# Substitutions in a nanobody against a flavin reductase family protein

Target, a flavin reductase family protein from Pseudomonadota: MSLDTRDFRRALGTFATGVTVVTSRGPGGEPLGVTANSFNSVSLDPPLVLFSLDRGAYSLKAFEAAGVFAINILSERQRHLSEGFARSRSDKWRNVAYEVWDTGAPILTDSLASFECLTHSTHDGGDHVIFVGRVQRLRYSEEGLPLLYFRGGYCALGQTE

Starting nanobody, numbered sequentially along its chain: QVQLQESGGGLVQAGDSLRLSCTTSGSTFRIYSMGWFRQAPGEEREFGASIGGNGYTKYADSVKGRFTISRDNAKNTVYLQMNSLKAEDTAVYYCAAAGEFSLNPFGDPDYWGQGTQVTVSS

Computed backbone of the complex, before any changes:
């Protein structure tokens, strides 16, 4: 008896997440970026975070070879970045504002937070590869609201009571 | 914007083979993950098979060993070869495309075709 994939997807979708763009640099120095919501914290000492990337992703080999990446947590005003990095390759980086810190990975401006990482390890995650990053530099905003993802769709943080 | 057009559906007998094709328009077919989903009458749409821009394939258990997905990047076309068809394979088959991301780990692909009917009689 196999697990029903539709049920599994629905159950996973009940876990609301933020949205990130994970960035790195390619072998020619070109910027890389993919939209992901698989980000999670791992450890405070050493400071570790993770994300996972589909083994079918075009950029997978480049991310593996780079040895670095940055995680950019998107604000509610940055849905266009999430959609842009998910859909278009040829003009992905057009009109995308970013700076570069120590690794060459793009640090997206106006992100809610950014974590610049050295790749600590990678792990087999079935049809995904799990990337664990050691955070060497970060920035976060005290202001702004997150872009959220819930039940397969974007949503906004509701009002508190 | 990506547009998808399926072809190759039809009526066949159990045990027969059928090959579906899906041609894409728009930019950068090479980087998209392409897939086939199907929907039987009264059922929800379900995953069948996918092939990443890098060639990595995935199959639902119900079709593994019988169906083969492939892509021809020069023709911007993805194929689904369906062998040993069963009555349970009767459905509308949809071509789908997703960009390279983990955001929608388990939600819908970004783009869908109109679907092509496959009917398998016994």
């Amino acid at each position: 008896m196999s697990l029903d994939t539709r049920d599994f997807r629905r159950a996973l979708g009940t876990f609301a997440t933020g949205v990130t763009v994970v960035t790195s640099r390619g072998p020619g120095g070109e910027p890389l970026g993919v939209t992901a919501n698989s980000f999670n914290s791992v450890s405070l000492d050493p400071p570790l975070v993770l994300f996972s990337l589909d083994r079918g992703a075009y950029s997978l080999k480049a991310f593996e070879a780079a040895g670095v990446f940055a995680i950019n947590i998107l604000s509610e005003r940055q849905r266009h970045l999430s959609e842009g990095f998910a859909r278009s390759r040829s003009d992905k980086w057009r009109n995308v504002a970013y700076e570069v810190w120590d690794t060459g990975a793009p640090i997206l401006t106006d992100s809610l937070a950014s974590f610049e990482c050295l790749t600590h390890s990678t792990h087999d995650g079935g049809d995904h590869v799990i990337f664990v990053g050691r955070v060497q530099r970060l920035r976060y905003s005290e202001e702004g609201l997150p872009l959220l993802y819930f039940r397969g769709g974007y949503c906004a943080l509701g009002q508190t009571e | 914007q990506v547009q998808l057009q399926e072809s190759g559906g039809g009526l066949v007998q159990a045990g027969d083979s059928l090959r579906l094709s899906c041609t894409t328009s728009g930019s950068t077919f090479r980087i998209y993950s392409m897939g086939w989903f199907r929907q039987a009458p009264g059922e929800e749409r379900e995953f069948g098979a996918s092939i990443g821009g890098n060639g990595y394939t995935k199959y639902a258990d119900s079709v593994k060993g019988r169906f083969t997905i492939s892509r021809d990047n020069a023709k911007n076309t993805v194929y689904l070869q369906m062998n040993s068809l069963k009555a349970e394979d009767t459905a509308v088959y949809y071509c789908a495309a997703a960009g390279e991301f983990s955001l929608n780990p388990f939600g819908d692909p970004d783009y869908w075709g109109q679907g092509t009917q496959v009917t398998v009689s016994s």

All structures, and every verdict on whether binding rose, fell or held, were computed rather than measured.

## The CDR loops and the target's Arg55–Tyr58 stretch

In round 1, Y56D+P105V made predicted binding far weaker. The variant could not be placed reliably on the target. Binder Tyr56 in CDR2 had rested against target Arg55, Gly56 and Asp127, while binder Pro105 in CDR3 had only grazed target Asn37. An aspartate near Asp127 may have been repelled, but neither substitution was tested alone.

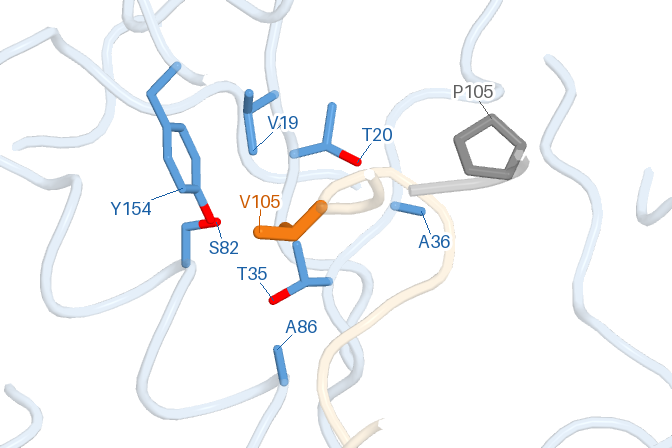
P105V overlaid on the earlier pose, with the old side chain gray, the new one orange and target residues including Thr35, Ala36 and Ala86 blue. In every panel, a dashed line is a polar contact in that particular model; the discussion ignores those that don't recur across predictions.

Against the starting design, R30Y likely won on predicted binding in round 2 and became the current lead. Both side chains at this CDR1 position lay against target Tyr58, so an aromatic ring plausibly made the better partner for it. Binder Pro105 and Asp108 also gained contacts with target Arg9, the latter a salt bridge.

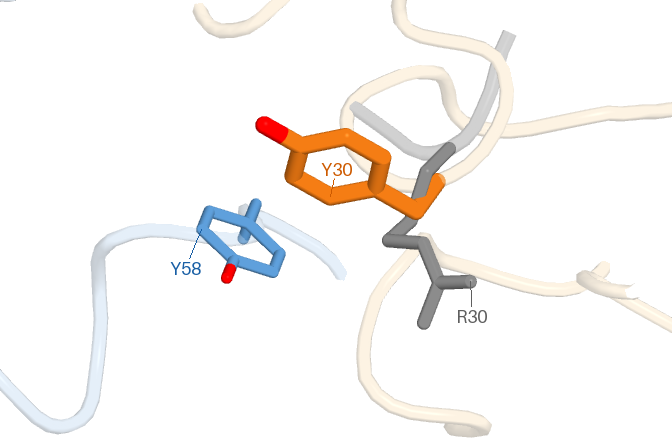
R30Y beside target Tyr58.

Carrying N54W+P105V+F106L in round 3, the binder was severely impaired in modelled binding relative to the current lead. No dependable complex emerged. Binder Asn54 had hydrogen-bonded to the target's Arg55 backbone, and binder Pro105 and Phe106 had together covered target Arg9, Leu12 and His128. Both unplaced variants shared P105V, which cast suspicion on valine without isolating it.

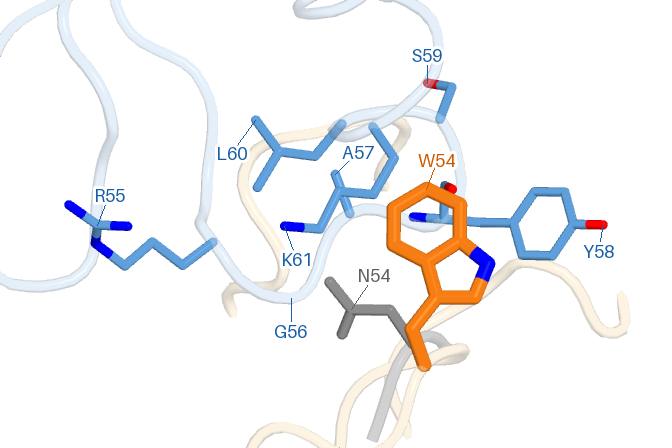
N54W overlaid on the earlier pose, with target Arg55 through Lys61.

In round 4, the T28D+I31R variant was predicted to bind more tightly than the current lead, and replaced it. In CDR1, Asp28 added hydrogen bonds to target Ser90 and contact with Arg89. Binder Arg31 kept isoleucine's contacts with target Tyr58 and Ser88, reached Arg89 and Ser90, and hydrogen-bonded to Ser88. Polar side chains apparently suited this loop, despite the arginine's closeness to the positive target Lys92.

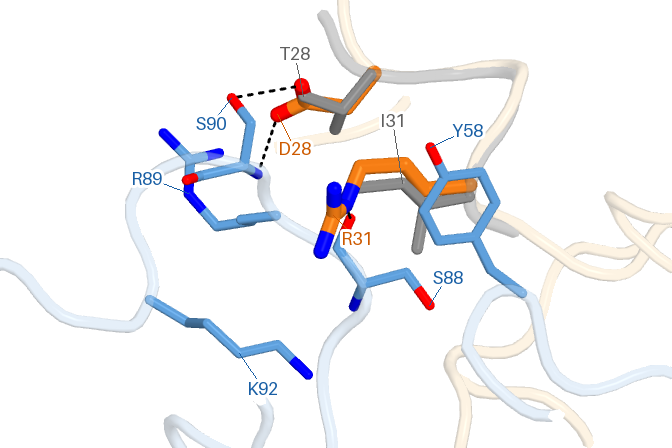
T28D+I31R with target Tyr58, Ser88, Arg89, Ser90 and Lys92.

## CDR3 and the surface around target Asn37

R31L+S102G+P105Y made computed binding weaker in round 5. Binder Leu31 no longer reached target Ser90, and binder Gly102 lost serine's hydrogen bonds to target Thr35, Asn37 and Ser52. Binder Tyr105 traded proline's packing for a backbone hydrogen bond to target Arg9. Any of these losses could have contributed.

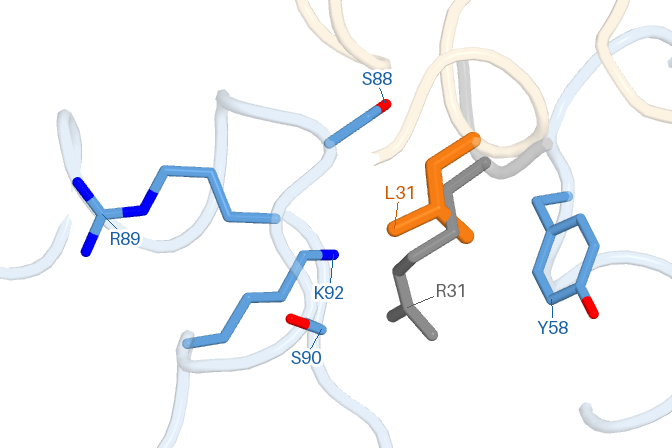
R31L with target Tyr58 and Ser88 through Ser90.

Against the current lead, N104S likely tied on predicted binding in round 6 and was not kept. Both residues hydrogen-bonded to target Asn37 through their backbone, which may explain why the side chain mattered little.

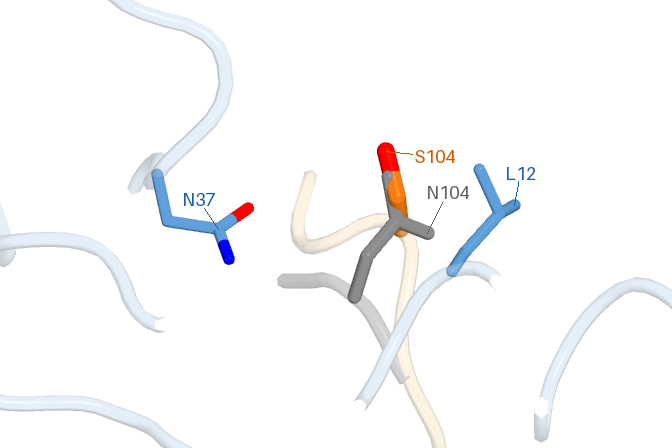
N104S with target Leu12 and Asn37.

With G53L+N104S in round 7, the binder was greatly impaired in expected binding. Binder Leu53 met target Tyr58, but the neighbouring binder Asn54 lost contact with target Gly56, and binder Ser104 lacked the bond to target Asn37. Since N104S alone had been about neutral, leucine was the likelier cause, perhaps because it was too bulky for CDR2 to sit close.

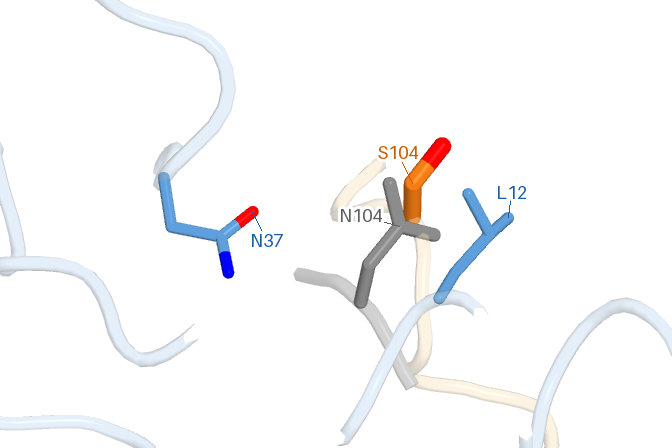
N104S in the double variant, near target Leu12 and Asn37.

Round 8's variant, R31S+L103T, was modelled as binding far less tightly than the current lead. Binder Ser31 fell short of target Arg89 and Ser90. Binder Leu103 had nestled against target Thr35, Asn37 and Tyr149, whereas threonine only brushed Asn37. Two loops lost contacts together, apparently with little in return.

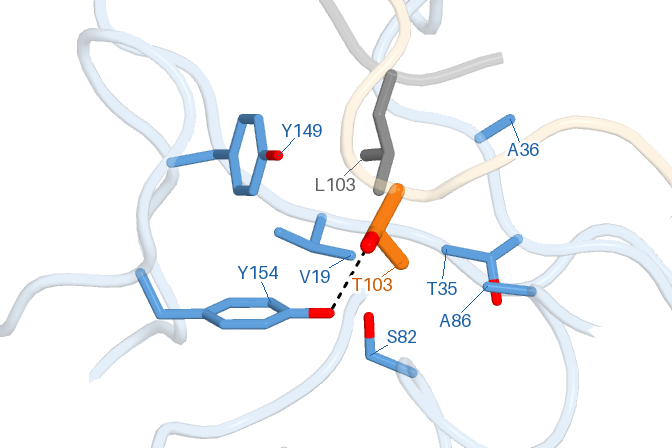
L103T with target residues including Thr35, Tyr149 and Tyr154.

In round 9, G53A+F101H+P105N made predicted binding stronger, and all three were carried forward. Binder Ala53 touched target Tyr58 and formed a backbone hydrogen bond with Gly56, suggesting that a methyl group fitted where leucine had not. Binder His101 kept phenylalanine's contacts with target Thr35 and Ala86, while binder Asn105 found a hydrogen-bond partner in target His128. The credit could not be divided among them.

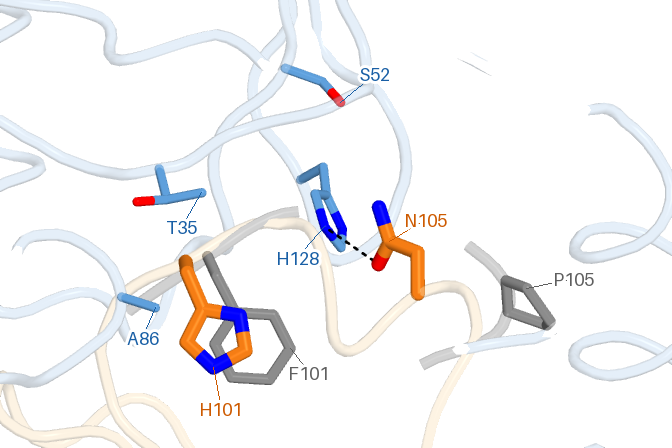
F101H+P105N with target Thr35, Ser52, Ala86 and His128, the old binder overlaid on the new pose.

## CDR2 near target Gly56 and Asp127

Against the current lead, R31L+Y56E+K58Y likely lost heavily on computed binding in round 10. Binder Leu31 preserved arginine's contacts this time, which pointed toward CDR2. There, Glu56 gave up tyrosine's packing against target Arg55 and Asp127, and replacing binder Lys58 removed a salt bridge to that aspartate. A more negative loop probably matched this acidic spot poorly.

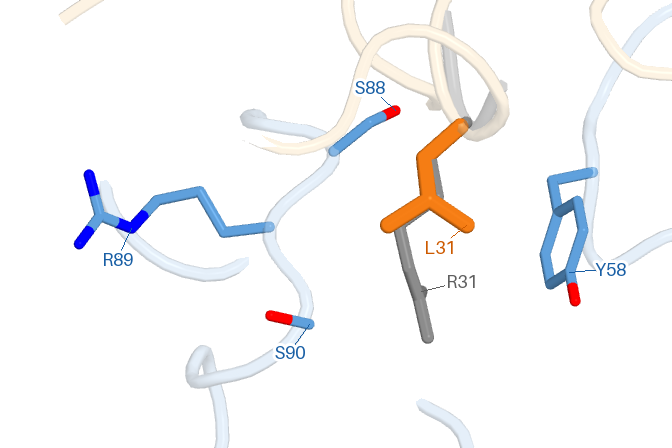
R31L with target Tyr58, Ser88, Arg89 and Ser90.

Carrying G52L alone in round 11, the binder was sharply impaired in predicted binding. Leucine pressed against target Gly56, which glycine had scarcely reached, but binder Tyr56 lost its packing with target Arg55, as did binder Lys58 with target Asp127. The added bulk seemed to push its neighbours out of place.

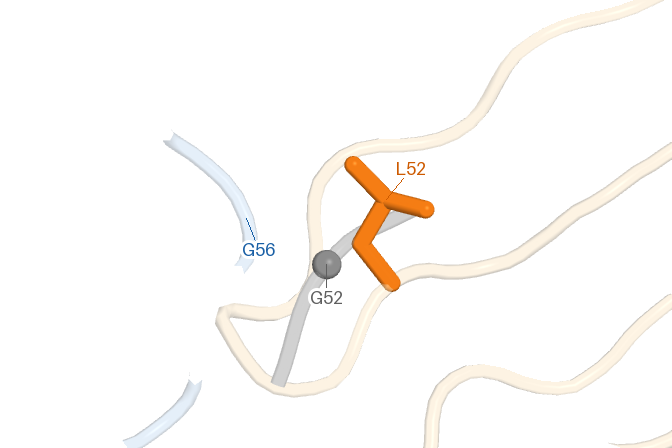
G52L beside target Gly56.

In round 12, the Y30T+Y56E variant was expected to bind much less tightly than the current lead. Binder Thr30 hardly reached target Tyr58, and binder Glu56 again made only glancing contact with target Arg55 and Gly56. Both aromatic contacts disappeared together, so their separate costs remained unknown.

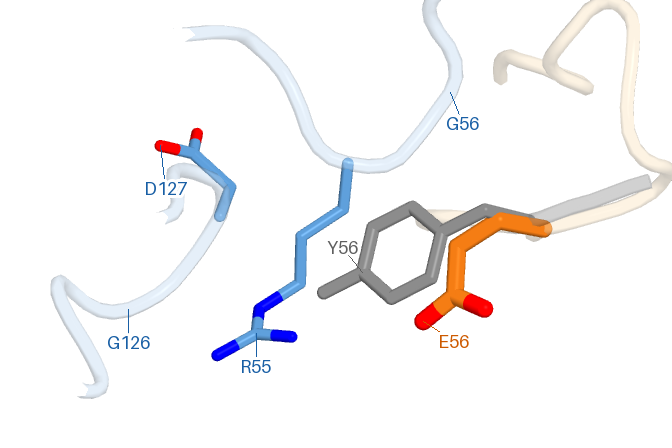
Y56E with target Arg55, Gly56, Gly126 and Asp127.

## The target's Arg87–Lys92 loop and the wider interface

R31D+S102G made modelled binding weaker in round 13. Binder Asp31 retained only target Ser88, and binder Asp28 and Glu100 also lost contacts with that loop. Binder Gly102 kept its backbone bond to target Thr35 but lost Ala36 and Asn37. An acid might have seemed suited to the target's nearby Arg89 and Lys92, but reach may have mattered more than charge.

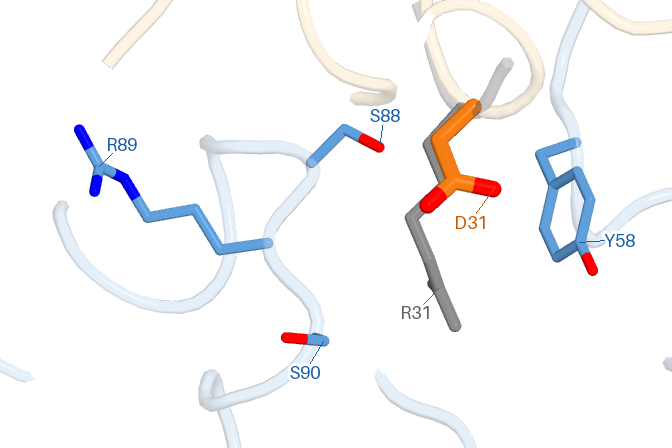
R31D with target Tyr58 and Ser88 through Ser90.

Against the current lead, S102G+L103G+D110E likely won on predicted binding in round 14 and was adopted. Binder Gly102 paired its backbone with those of target Thr35 and Asn37. Binder Gly103 gave up leucine's packing and hydrogen-bonded to target His128 through its backbone. Binder Glu110 formed a salt bridge with target Arg87, where the shorter aspartate had made no lasting contact. The glycines may have let CDR3 settle differently, although S102G had also appeared in two losing variants and could not be credited alone.

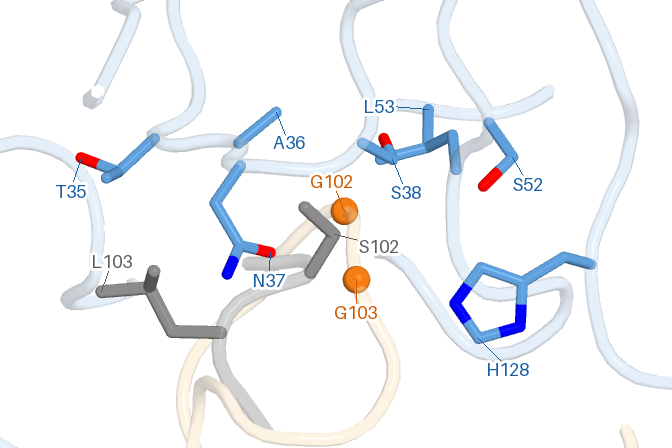
S102G+L103G with target residues including Thr35, Asn37 and His128.

With R31Y+N54T+G103Q in round 15, the binder was impaired in computed binding relative to the current lead. Binder Tyr31 lost target Arg89 and the bond to the Ser88 backbone, while binder Asp28 exchanged its hydrogen bonds to target Ser90 for a salt bridge with Arg89. Binder Thr54 preserved asparagine's contacts, and binder Gln103 left target His128 for Ala36 and Asn37. The lost hydrogen bonds perhaps outweighed the gains.

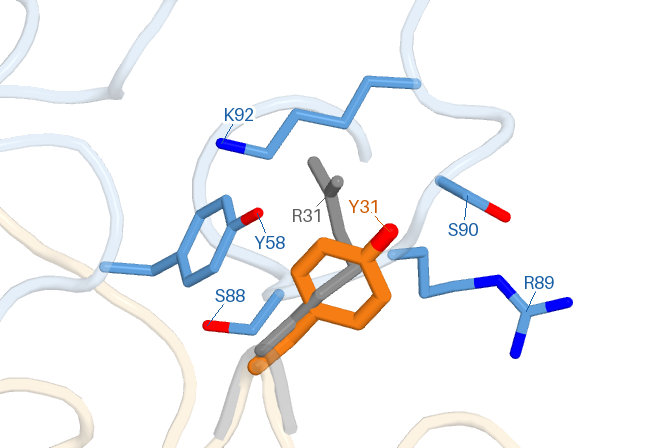
R31Y with target Tyr58, Ser88, Arg89, Ser90 and Lys92.

In round 16, the G52I variant was predicted to bind far less tightly than the current lead. Isoleucine met target Gly56, but binder Ala53 and Asn54 lost their hydrogen bonds to the target backbone at Gly56 and Arg55. As with leucine, a large side chain here appeared to wedge CDR2 away.

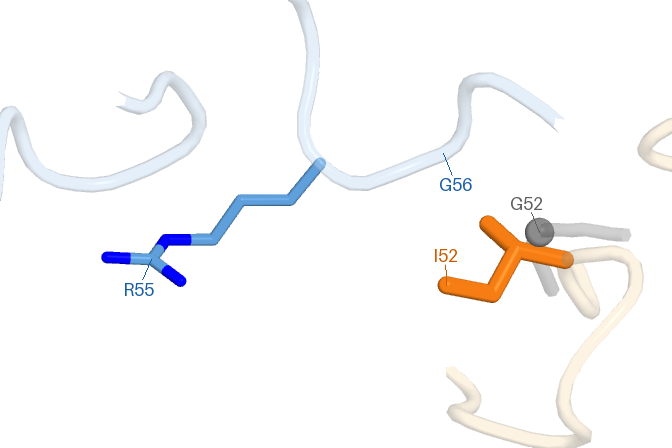
G52I with target Arg55 and Gly56.

Y30R+R31G+Y111A made expected binding weaker in round 17. Binder Arg30 only skimmed target Tyr58, binder Gly31 kept just a backbone bond to target Ser88, and binder Asp28 lost its hydrogen bonds to target Ser90. Binder Tyr111 in CDR3 had been marginal to the interface, so the CDR1 substitutions were the more plausible cause.

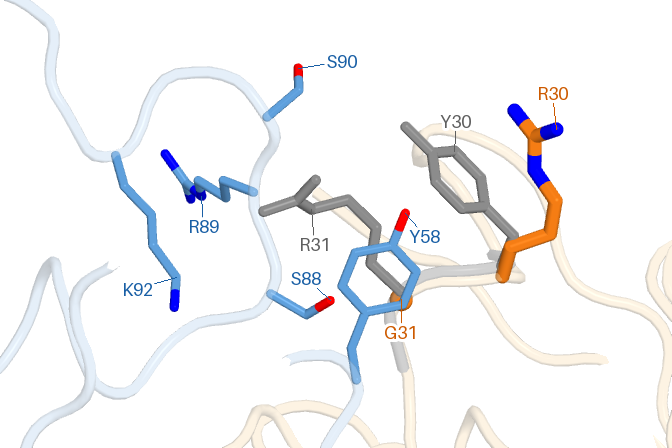
Y30R+R31G with target Tyr58, Ser88 through Ser90, and Lys92.

## The whole interface

The best design came from round 14 and was predicted to bind far better than the start. It carried T28D+R30Y+I31R+G53A+F101H+S102G+L103G+P105N+D110E, and its interface was modelled with confidence.

Final sequence: QVQLQESGGGLVQAGDSLRLSCTTSGSDFYRYSMGWFRQAPGEEREFGASIGANGYTKYADSVKGRFTISRDNAKNTVYLQMNSLKAEDTAVYYCAAAGEHGGNNFGDPEYWGQGTQVTVSS

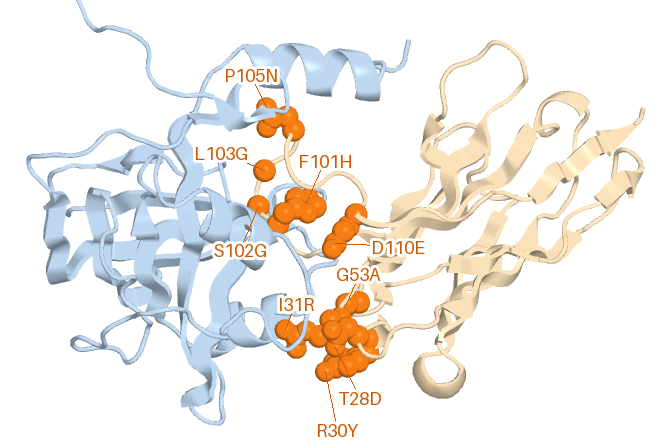
The final complex, with the target pale blue, the binder pale orange and side chains that differ from the start as orange spheres.

In CDR1, the predictions favored an aromatic residue at 30 against target Tyr58, the only gain traced to a single substitution. They also favored binder Asp28 and the long, hydrogen-bonding Arg31 along target Ser88 to Ser90. Every variant that replaced Arg31 fared worse, though each had other substitutions too.

In CDR2, they favored glycine at 52 and a small residue such as alanine at 53, close to target Gly56. Binder Asn54 bonded to the target backbone, while binder Tyr56 and Lys58 offered target Asp127 a ring and a positive charge.

In CDR3, they favored glycines at 102 and 103 in combination with His101, Asn105 and Glu110. In that arrangement, binder Phe106 covered target Thr35, Asn37 and Tyr149, the patch once held by binder Leu103. Binder acids met the target's basic residues: Glu100 with Lys92, Asp108 with Arg9, Glu110 with Arg87, and framework Glu44 with Arg6 and Arg10. Of these acidic positions, only 110 was varied.

The predictions argued most clearly against bulk at binder position 52, and probably at 53. On evidence from combined substitutions alone, they also disfavored an acid at 56 and valine at 105.